Q: The target is a non-heme iron oxygenase ferredoxin subunit, with this sequence: MELLRLSTTKEVPPGEMHQFKIKGKELLVVNIDNHFYCLEARCTHAGAPLTEGTLDGDVLTCPWHGSRFRVTDGSIVGGPASKPLNTYKITIKDDQLFVEA

The starting design is a 72-residue minibinder: SPEAIAERYIEIIDEGLKEGKNGEPLGHYRRVFVEQFEKAKKVRNRRIRRKLFRKLIRIFRYHMEYLRRKNQ

Predicted starting complex, target first:
Amino acid sequence: MELLRLSTTKEVPPGEMHQFKIKGKELLVVNIDNHFYCLEARCTHAGAPLTEGTLDGDVLTCPWHGSRFRVTDGSIVGGPASKPLNTYKITIKDDQLFVEA
Amino acid sequence: SPEAIAERYIEIIDEGLKEGKNGEPLGHYRRVFVEQFEKAKKVRNRRIRRKLFRKLIRIFRYHMEYLRRKNQ
Repeated sequence: MELLRLSTTKEVPPGEMHQFKIKGKELLVVNIDNHFYCLEARCTHAGAPLTEGTLDGDVLTCPWHGSRFRVTDGSIVGGPASKPLNTYKITIKDDQLFVEA
Repeated sequence: SPEAIAERYIEIIDEGLKEGKNGEPLGHYRRVFVEQFEKAKKVRNRRIRRKLFRKLIRIFRYHMEYLRRKNQ
């Protein structure tokens, strides 16, 4: 596992989602009340770009077919997706966001 | 206008559903798209409303690309 720098914390304000491409991975960083979460950025149903979806509390809704995922652990809240999202550990140091990938 | 373009896309989706193409995924897509379209129409701030419709247009184009690839 390697710590990979993504951005500053200010670049992902509360209530927002930001996509990053790093080492061939597409990652989604979500800020909920200054708690940062990182998930794979593509819906497990059809590969929809989750950054274009909507966030309501800690539930992310896919923009294409309406699959819903809990941001905190990637679990399915509602289909049609049948696989959870992979999650990644976020580390904050000196206002910088790092991911273990 | 971005709203008029997004409204036209609903017609395109409906035409595809009538032809029986892409089945269940297209039906789910219509529901989500129309839901977001109607929410955007209710936004009072004109600048924000136009931004939301442009987002819908972008999402439609990504989905069309997905459908194109699926047919290969």

How does it sit on the target?

A: The structures here are computed rather than measured, and every verdict on binding comes from a prediction about the interface. The binder lays its second and third helices against a site made mostly of loops. From helix 2, H28 and V32 rest on target H65, and Y29 on target W64.

From helix 3, K55, R58 and I59 gather around target E52, with R58 forming a salt bridge and I59 also reaching target P63. Further along, binder Y62, H63 and Y66 all lean on target W64, and H63 hydrogen-bonds to target H65.

Q: What does the change K55A, in binder helix 3, do?

A: It is predicted to be strongly deleterious. The lysine lies against target E52 and hydrogen-bonds to the backbone of target E52 and G53. Alanine's methyl group can make no such bonds, which may be why this design has no reliable placement on the target. The start remains the working design.

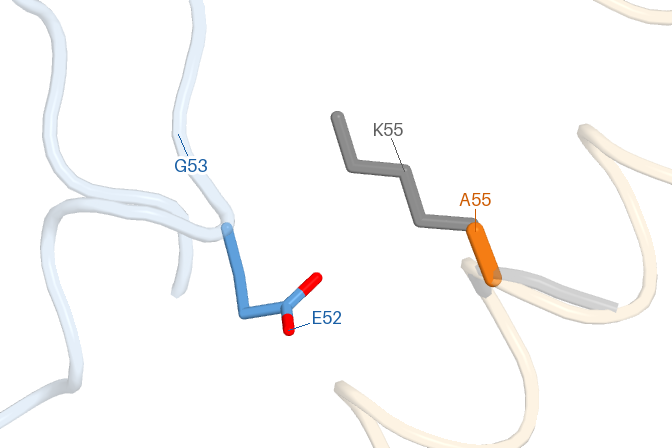
K55A laid onto the earlier pose, with the old side chain in gray, the new one in orange and target E52 and G53 in blue. In every panel, a dashed line is a polar contact in that particular model; the text follows the consensus of the predictions, so the two can differ.

Q: And Y29W, in helix 2?

A: That is computed to be highly unfavorable. The tyrosine rests on target W64, whereas the tryptophan design finds no convincing pose. Both side chains are aromatic, so the likely trouble is the bulk of the double ring.

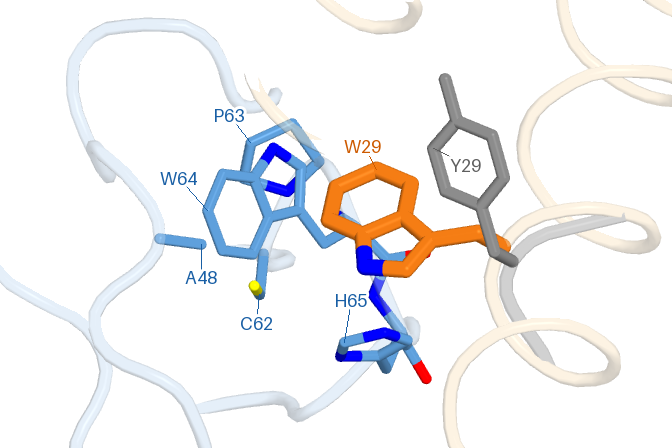
Y29W overlaid on the earlier pose, near target P63, W64 and H65.

Q: How does I59Y fare in helix 3?

A: It too is predicted to be deleterious by a wide margin. Isoleucine fits against target E52 and P63, and with tyrosine the binder's position becomes uncertain. A long, rigid ring probably cannot use the space that suits a compact, branched side chain.

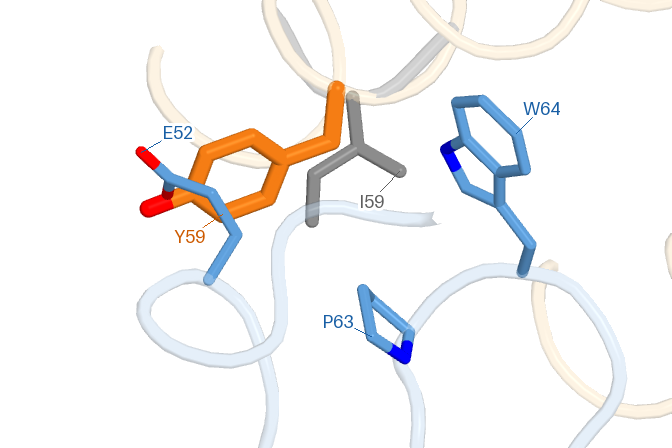
I59Y superimposed on the earlier pose, with target E52, P63 and W64.

Q: What about Y66R, further along that helix?

A: The computed effect is very unfavorable. The tyrosine covers target A46 and W64, and the arginine design has no dependable pose. A flexible, charged side chain seems a poor substitute for a ring on this largely nonpolar patch.

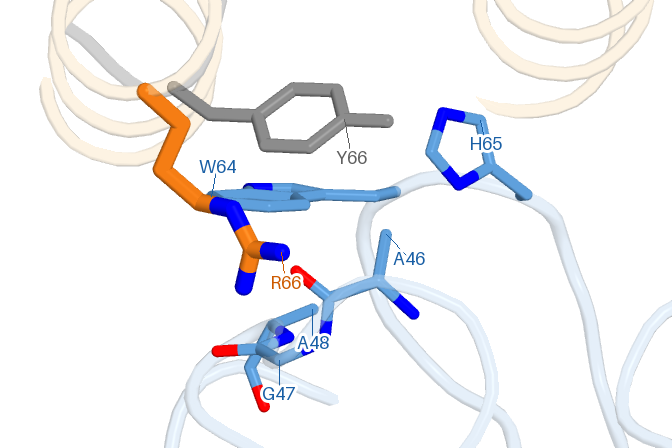
Y66R placed on the earlier pose, beside target A46, W64 and H65.

Q: What happens with K55I?

A: This change is predicted to be strongly deleterious, and the binder cannot be placed with confidence. Isoleucine offers more nonpolar surface than alanine, but it likewise cannot replace the lysine's hydrogen bonds to the backbone of target E52 and G53. That suggests greasy contact alone is not enough here.

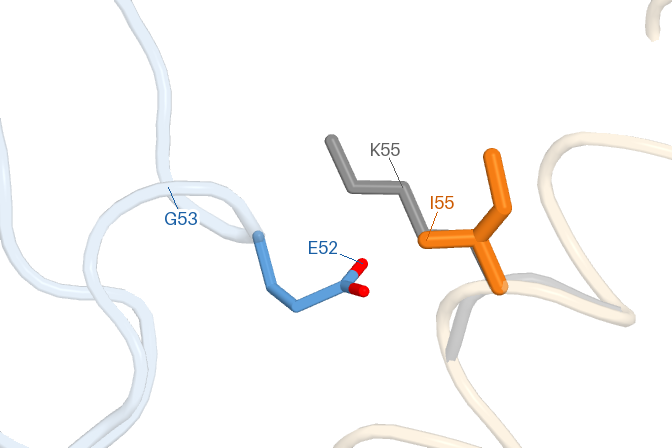
K55I laid onto the earlier pose, next to target E52 and G53.

Q: And Y66I?

A: It is computed to be unfavorable, though less so than arginine. Again no trustworthy pose emerges. Isoleucine is nonpolar, but presumably lacks the reach and flat face that tyrosine presents to target A46 and W64. The working design is still the start.

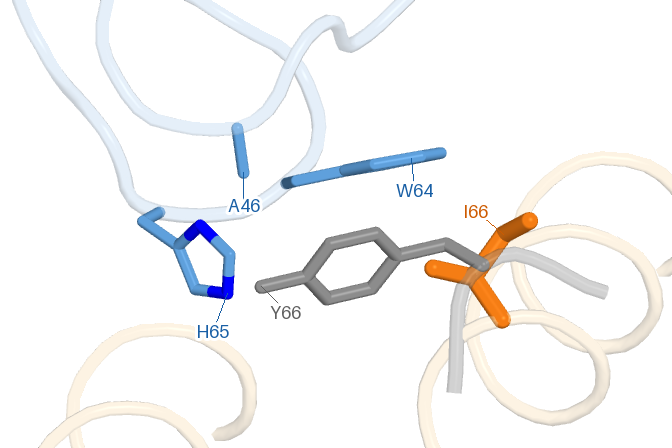
Y66I with target A46, W64 and H65.

Q: What does Y62R do, one turn back along helix 3?

A: It is predicted to be beneficial. The tyrosine lies on target P49 and W64, while the arginine instead settles against target E52 and forms a salt bridge with it. The gain could come from pairing opposite charges, from removing an ill-suited ring, or both; this design alone cannot separate them. Y62R enters the working design.

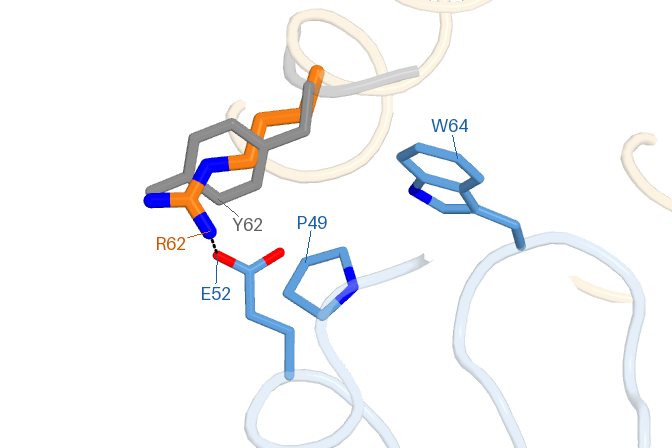
Y62R among target P49, E52 and W64.

Q: On that background, what about P25D in helix 2?

A: The change is computed to be favorable and is carried forward with Y62R. Proline only grazes target H65, whereas aspartate rests against it and hydrogen-bonds to target H45. A small acidic side chain plausibly suits these histidines, whose rings can donate hydrogen bonds.

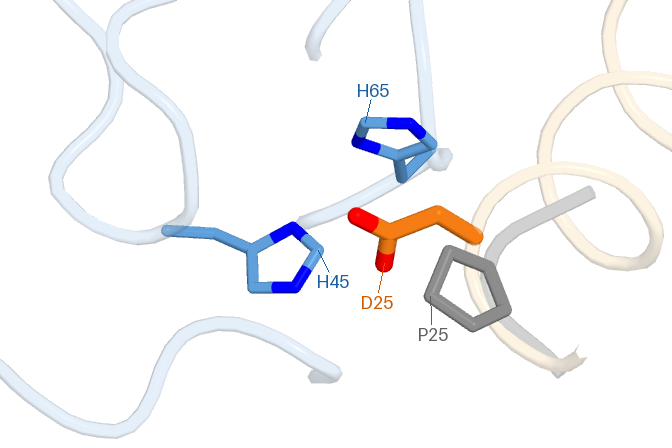
P25D beside target H45 and H65.

Q: How about G23E, in a binder loop?

A: It is predicted to be neutral and is not kept. Neither glycine nor glutamate makes lasting contact with the target. The hydrogen bond from binder D25 to target H45 disappears at no evident cost, so that bond may not be the main reason aspartate helps.

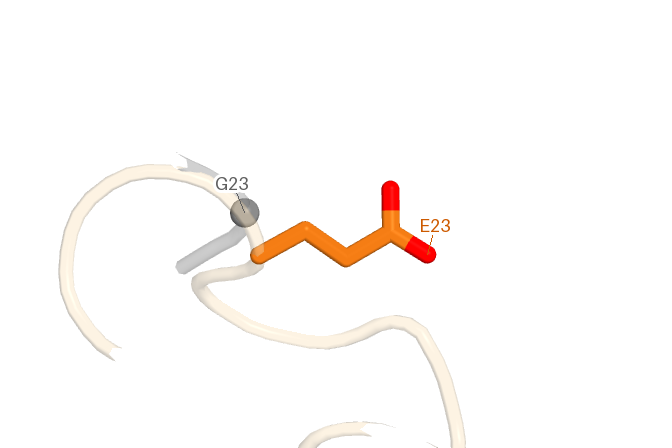
G23E, with no target residue close enough to be drawn.

Q: And R44K, also in a loop?

A: The prediction is essentially unchanged. One positive side chain replaces another, and neither engages the target steadily, so the interface has little to gain or lose. The working design keeps R44.

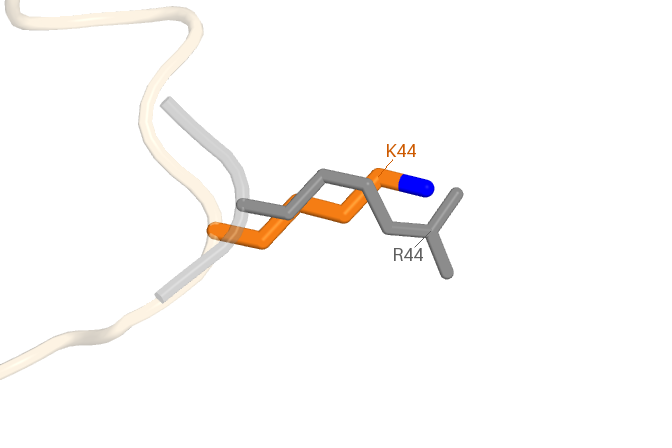
R44K, with no target residue within drawing range.

Q: What comes of Y29F?

A: This one is predicted to be beneficial. Phenylalanine sits on target W64 just as tyrosine does, so the contacts do not explain the gain. Perhaps the hydroxyl is awkward to accommodate in a snug, nonpolar spot, which would also fit the result for the larger tryptophan. Y29F joins Y62R and P25D in the working design.

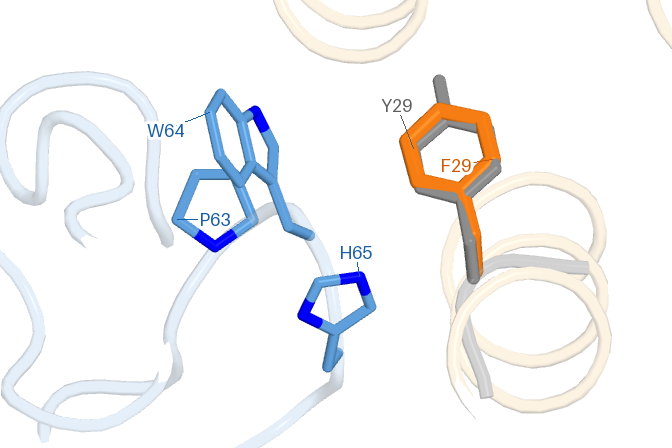
Y29F near target P63, W64 and H65.

Q: What about its neighbor, with H28A?

A: That is computed to be neutral. Alanine still touches target H65, as the histidine does, so the ring appears dispensable. Binder R31 loses a hydrogen bond that it makes to the backbone of target H65 in the working design, without a clear penalty. H28 stays.

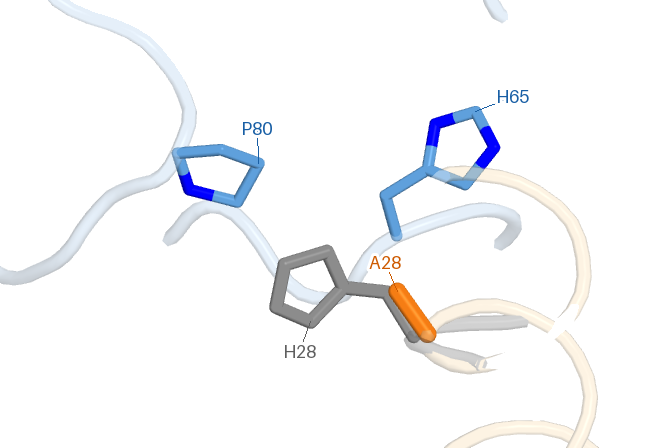
H28A with target H65 and P80.

Q: How does R62N compare with the working design?

A: It is predicted to be neutral. The salt bridge to target E52 goes, and asparagine merely brushes target W64. The bridge therefore seems unnecessary on this background, and the benefit of Y62R may owe more to losing the tyrosine than to gaining a charge. R62 is retained.

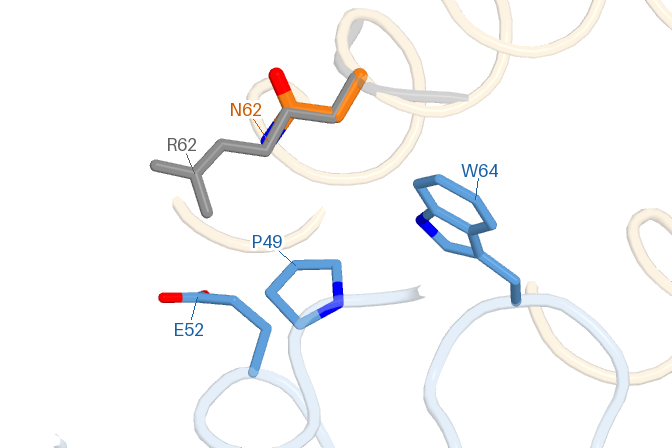
R62N alongside target P49, E52 and W64.

Q: And R62K?

A: The computed outcome is about level, so arginine stays. Lysine preserves the salt bridge to target E52 and also lies against that residue, as one might expect of another long, positive side chain.

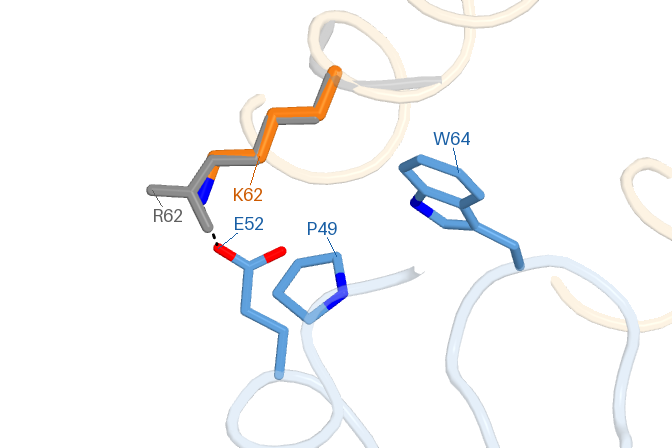
R62K with target P49, E52 and W64.

Q: Back in helix 2, what does H28L do?

A: Its predicted effect is neutral. Leucine keeps the contact with target H65 and extends to target P80, while binder R31 again loses its bond to the backbone of target H65. The added nonpolar contact brings no net advantage, and the change is not adopted.

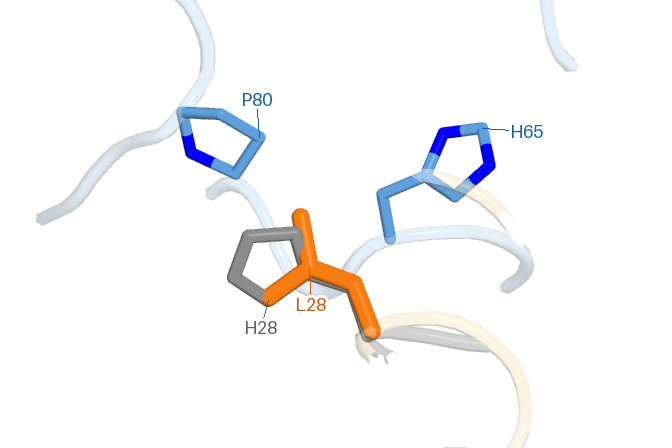
H28L next to target H65 and P80.

Q: What about H28K?

A: It is computed to be neutral as well. Like leucine, lysine reaches both H65 and P80 on the target, and the backbone bond from binder R31 is lost. Small, nonpolar and charged replacements all fare alike, which points to a tolerant position. The working design keeps its histidine.

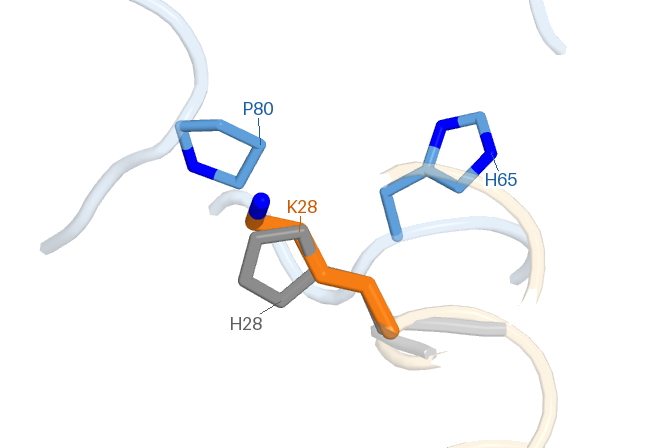
H28K beside target H65 and P80.

Q: How does K55H turn out in helix 3?

A: The change is predicted to be neutral and is not carried forward. Histidine, like lysine, lies against target E52 and hydrogen-bonds to its backbone, although the bond to target G53 is gone. Holding E52 in both ways may be sufficient. Alanine and isoleucine cannot do that, but they are changes to the starting design, so the comparison is imperfect.

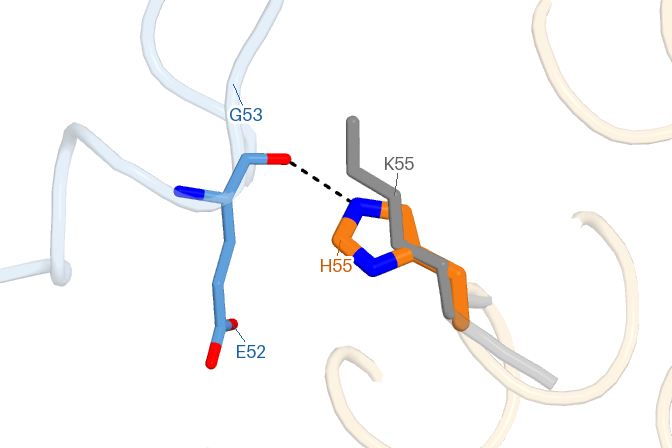
K55H with target E52 and G53.

Q: And F29L, in helix 2?

A: It makes no appreciable difference to the prediction. Leucine takes over the ring's contact with target W64, while binder D25 switches from resting on target H65 to hydrogen-bonding with it. Position 29 seems to need a moderately sized nonpolar group, aromatic or not. F29 remains.

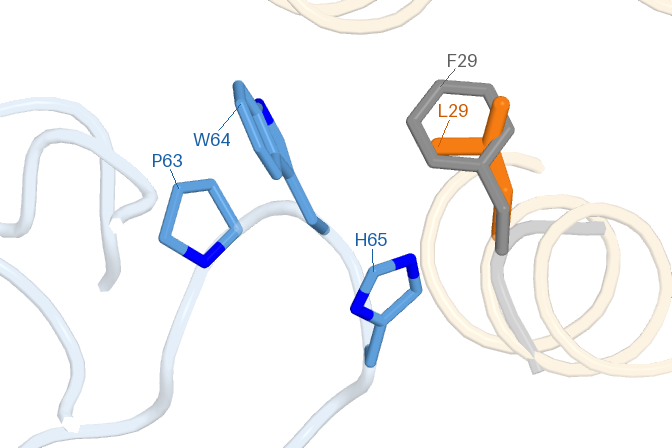
F29L near target P63, W64 and H65.

Q: What does K55Y do?

A: It is computed to be unfavorable, so K55 stays. Tyrosine keeps a hydrogen bond to the backbone of target E52, but loses both the close fit against that residue and the bond to target G53. A new contact between binder H28 and target P80 does not make up the difference. Since histidine gives up the G53 bond harmlessly, the lost fit against E52 is the likelier cause.

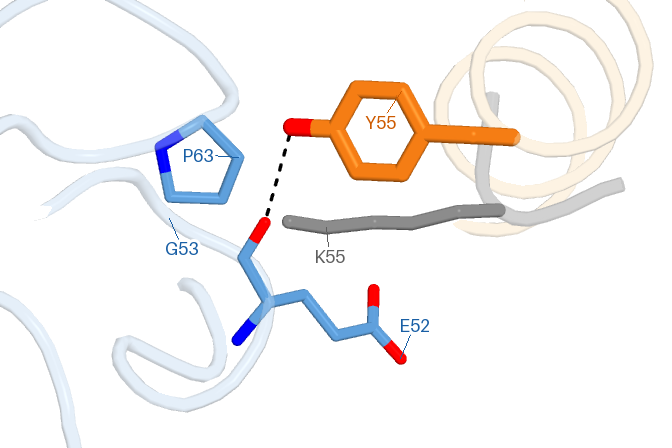
K55Y beside target E52, G53 and P63.

Q: Which design comes out best overall?

A: It is the working design carrying P25D, Y29F and Y62R: SPEAIAERYIEIIDEGLKEGKNGEDLGHFRRVFVEQFEKAKKVRNRRIRRKLFRKLIRIFRRHMEYLRRKNQ

Together these changes are predicted to be strongly beneficial relative to the start, and the interface is modelled with confidence. Helix 2 meets target P63, W64 and H65, while helix 3 runs from target E52 and G53 across to A46, W64 and H65. Binder D25 rests on target H65 here, without a steady bond to target H45.

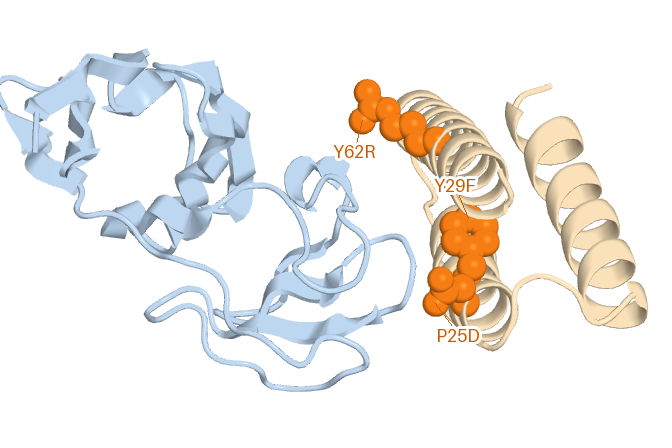
The whole final complex, with the target in pale blue, the binder in pale orange and the side chains changed by P25D, Y29F and Y62R as orange spheres.

Q: So what does this target want from a binder?

A: The predictions favor a binder that holds target E52 on one side and target P63, W64 and H65 on the other. At E52, they favor a side chain at binder position 55 that both lies against the residue and hydrogen-bonds to its backbone, as lysine and histidine do, with the compact I59 nearby. Binder R58 adds a salt bridge, and position 62 does well with a polar residue, whether arginine, lysine or asparagine.

Around target W64 and H65, they favor phenylalanine or leucine at binder position 29, tyrosine at 66 and aspartate over proline at 25. Binder R31, V32 and H63 also contact this patch, but like R58 they are never varied, so their preferences are unknown. Position 28 is permissive, and the loop changes at 23 and 44 matter little.

The predictions argue against alanine, isoleucine or tyrosine at 55, tryptophan at 29, tyrosine at 59, and trading the ring at 66 for arginine or isoleucine. They also prefer to do without tyrosine at 29 and 62.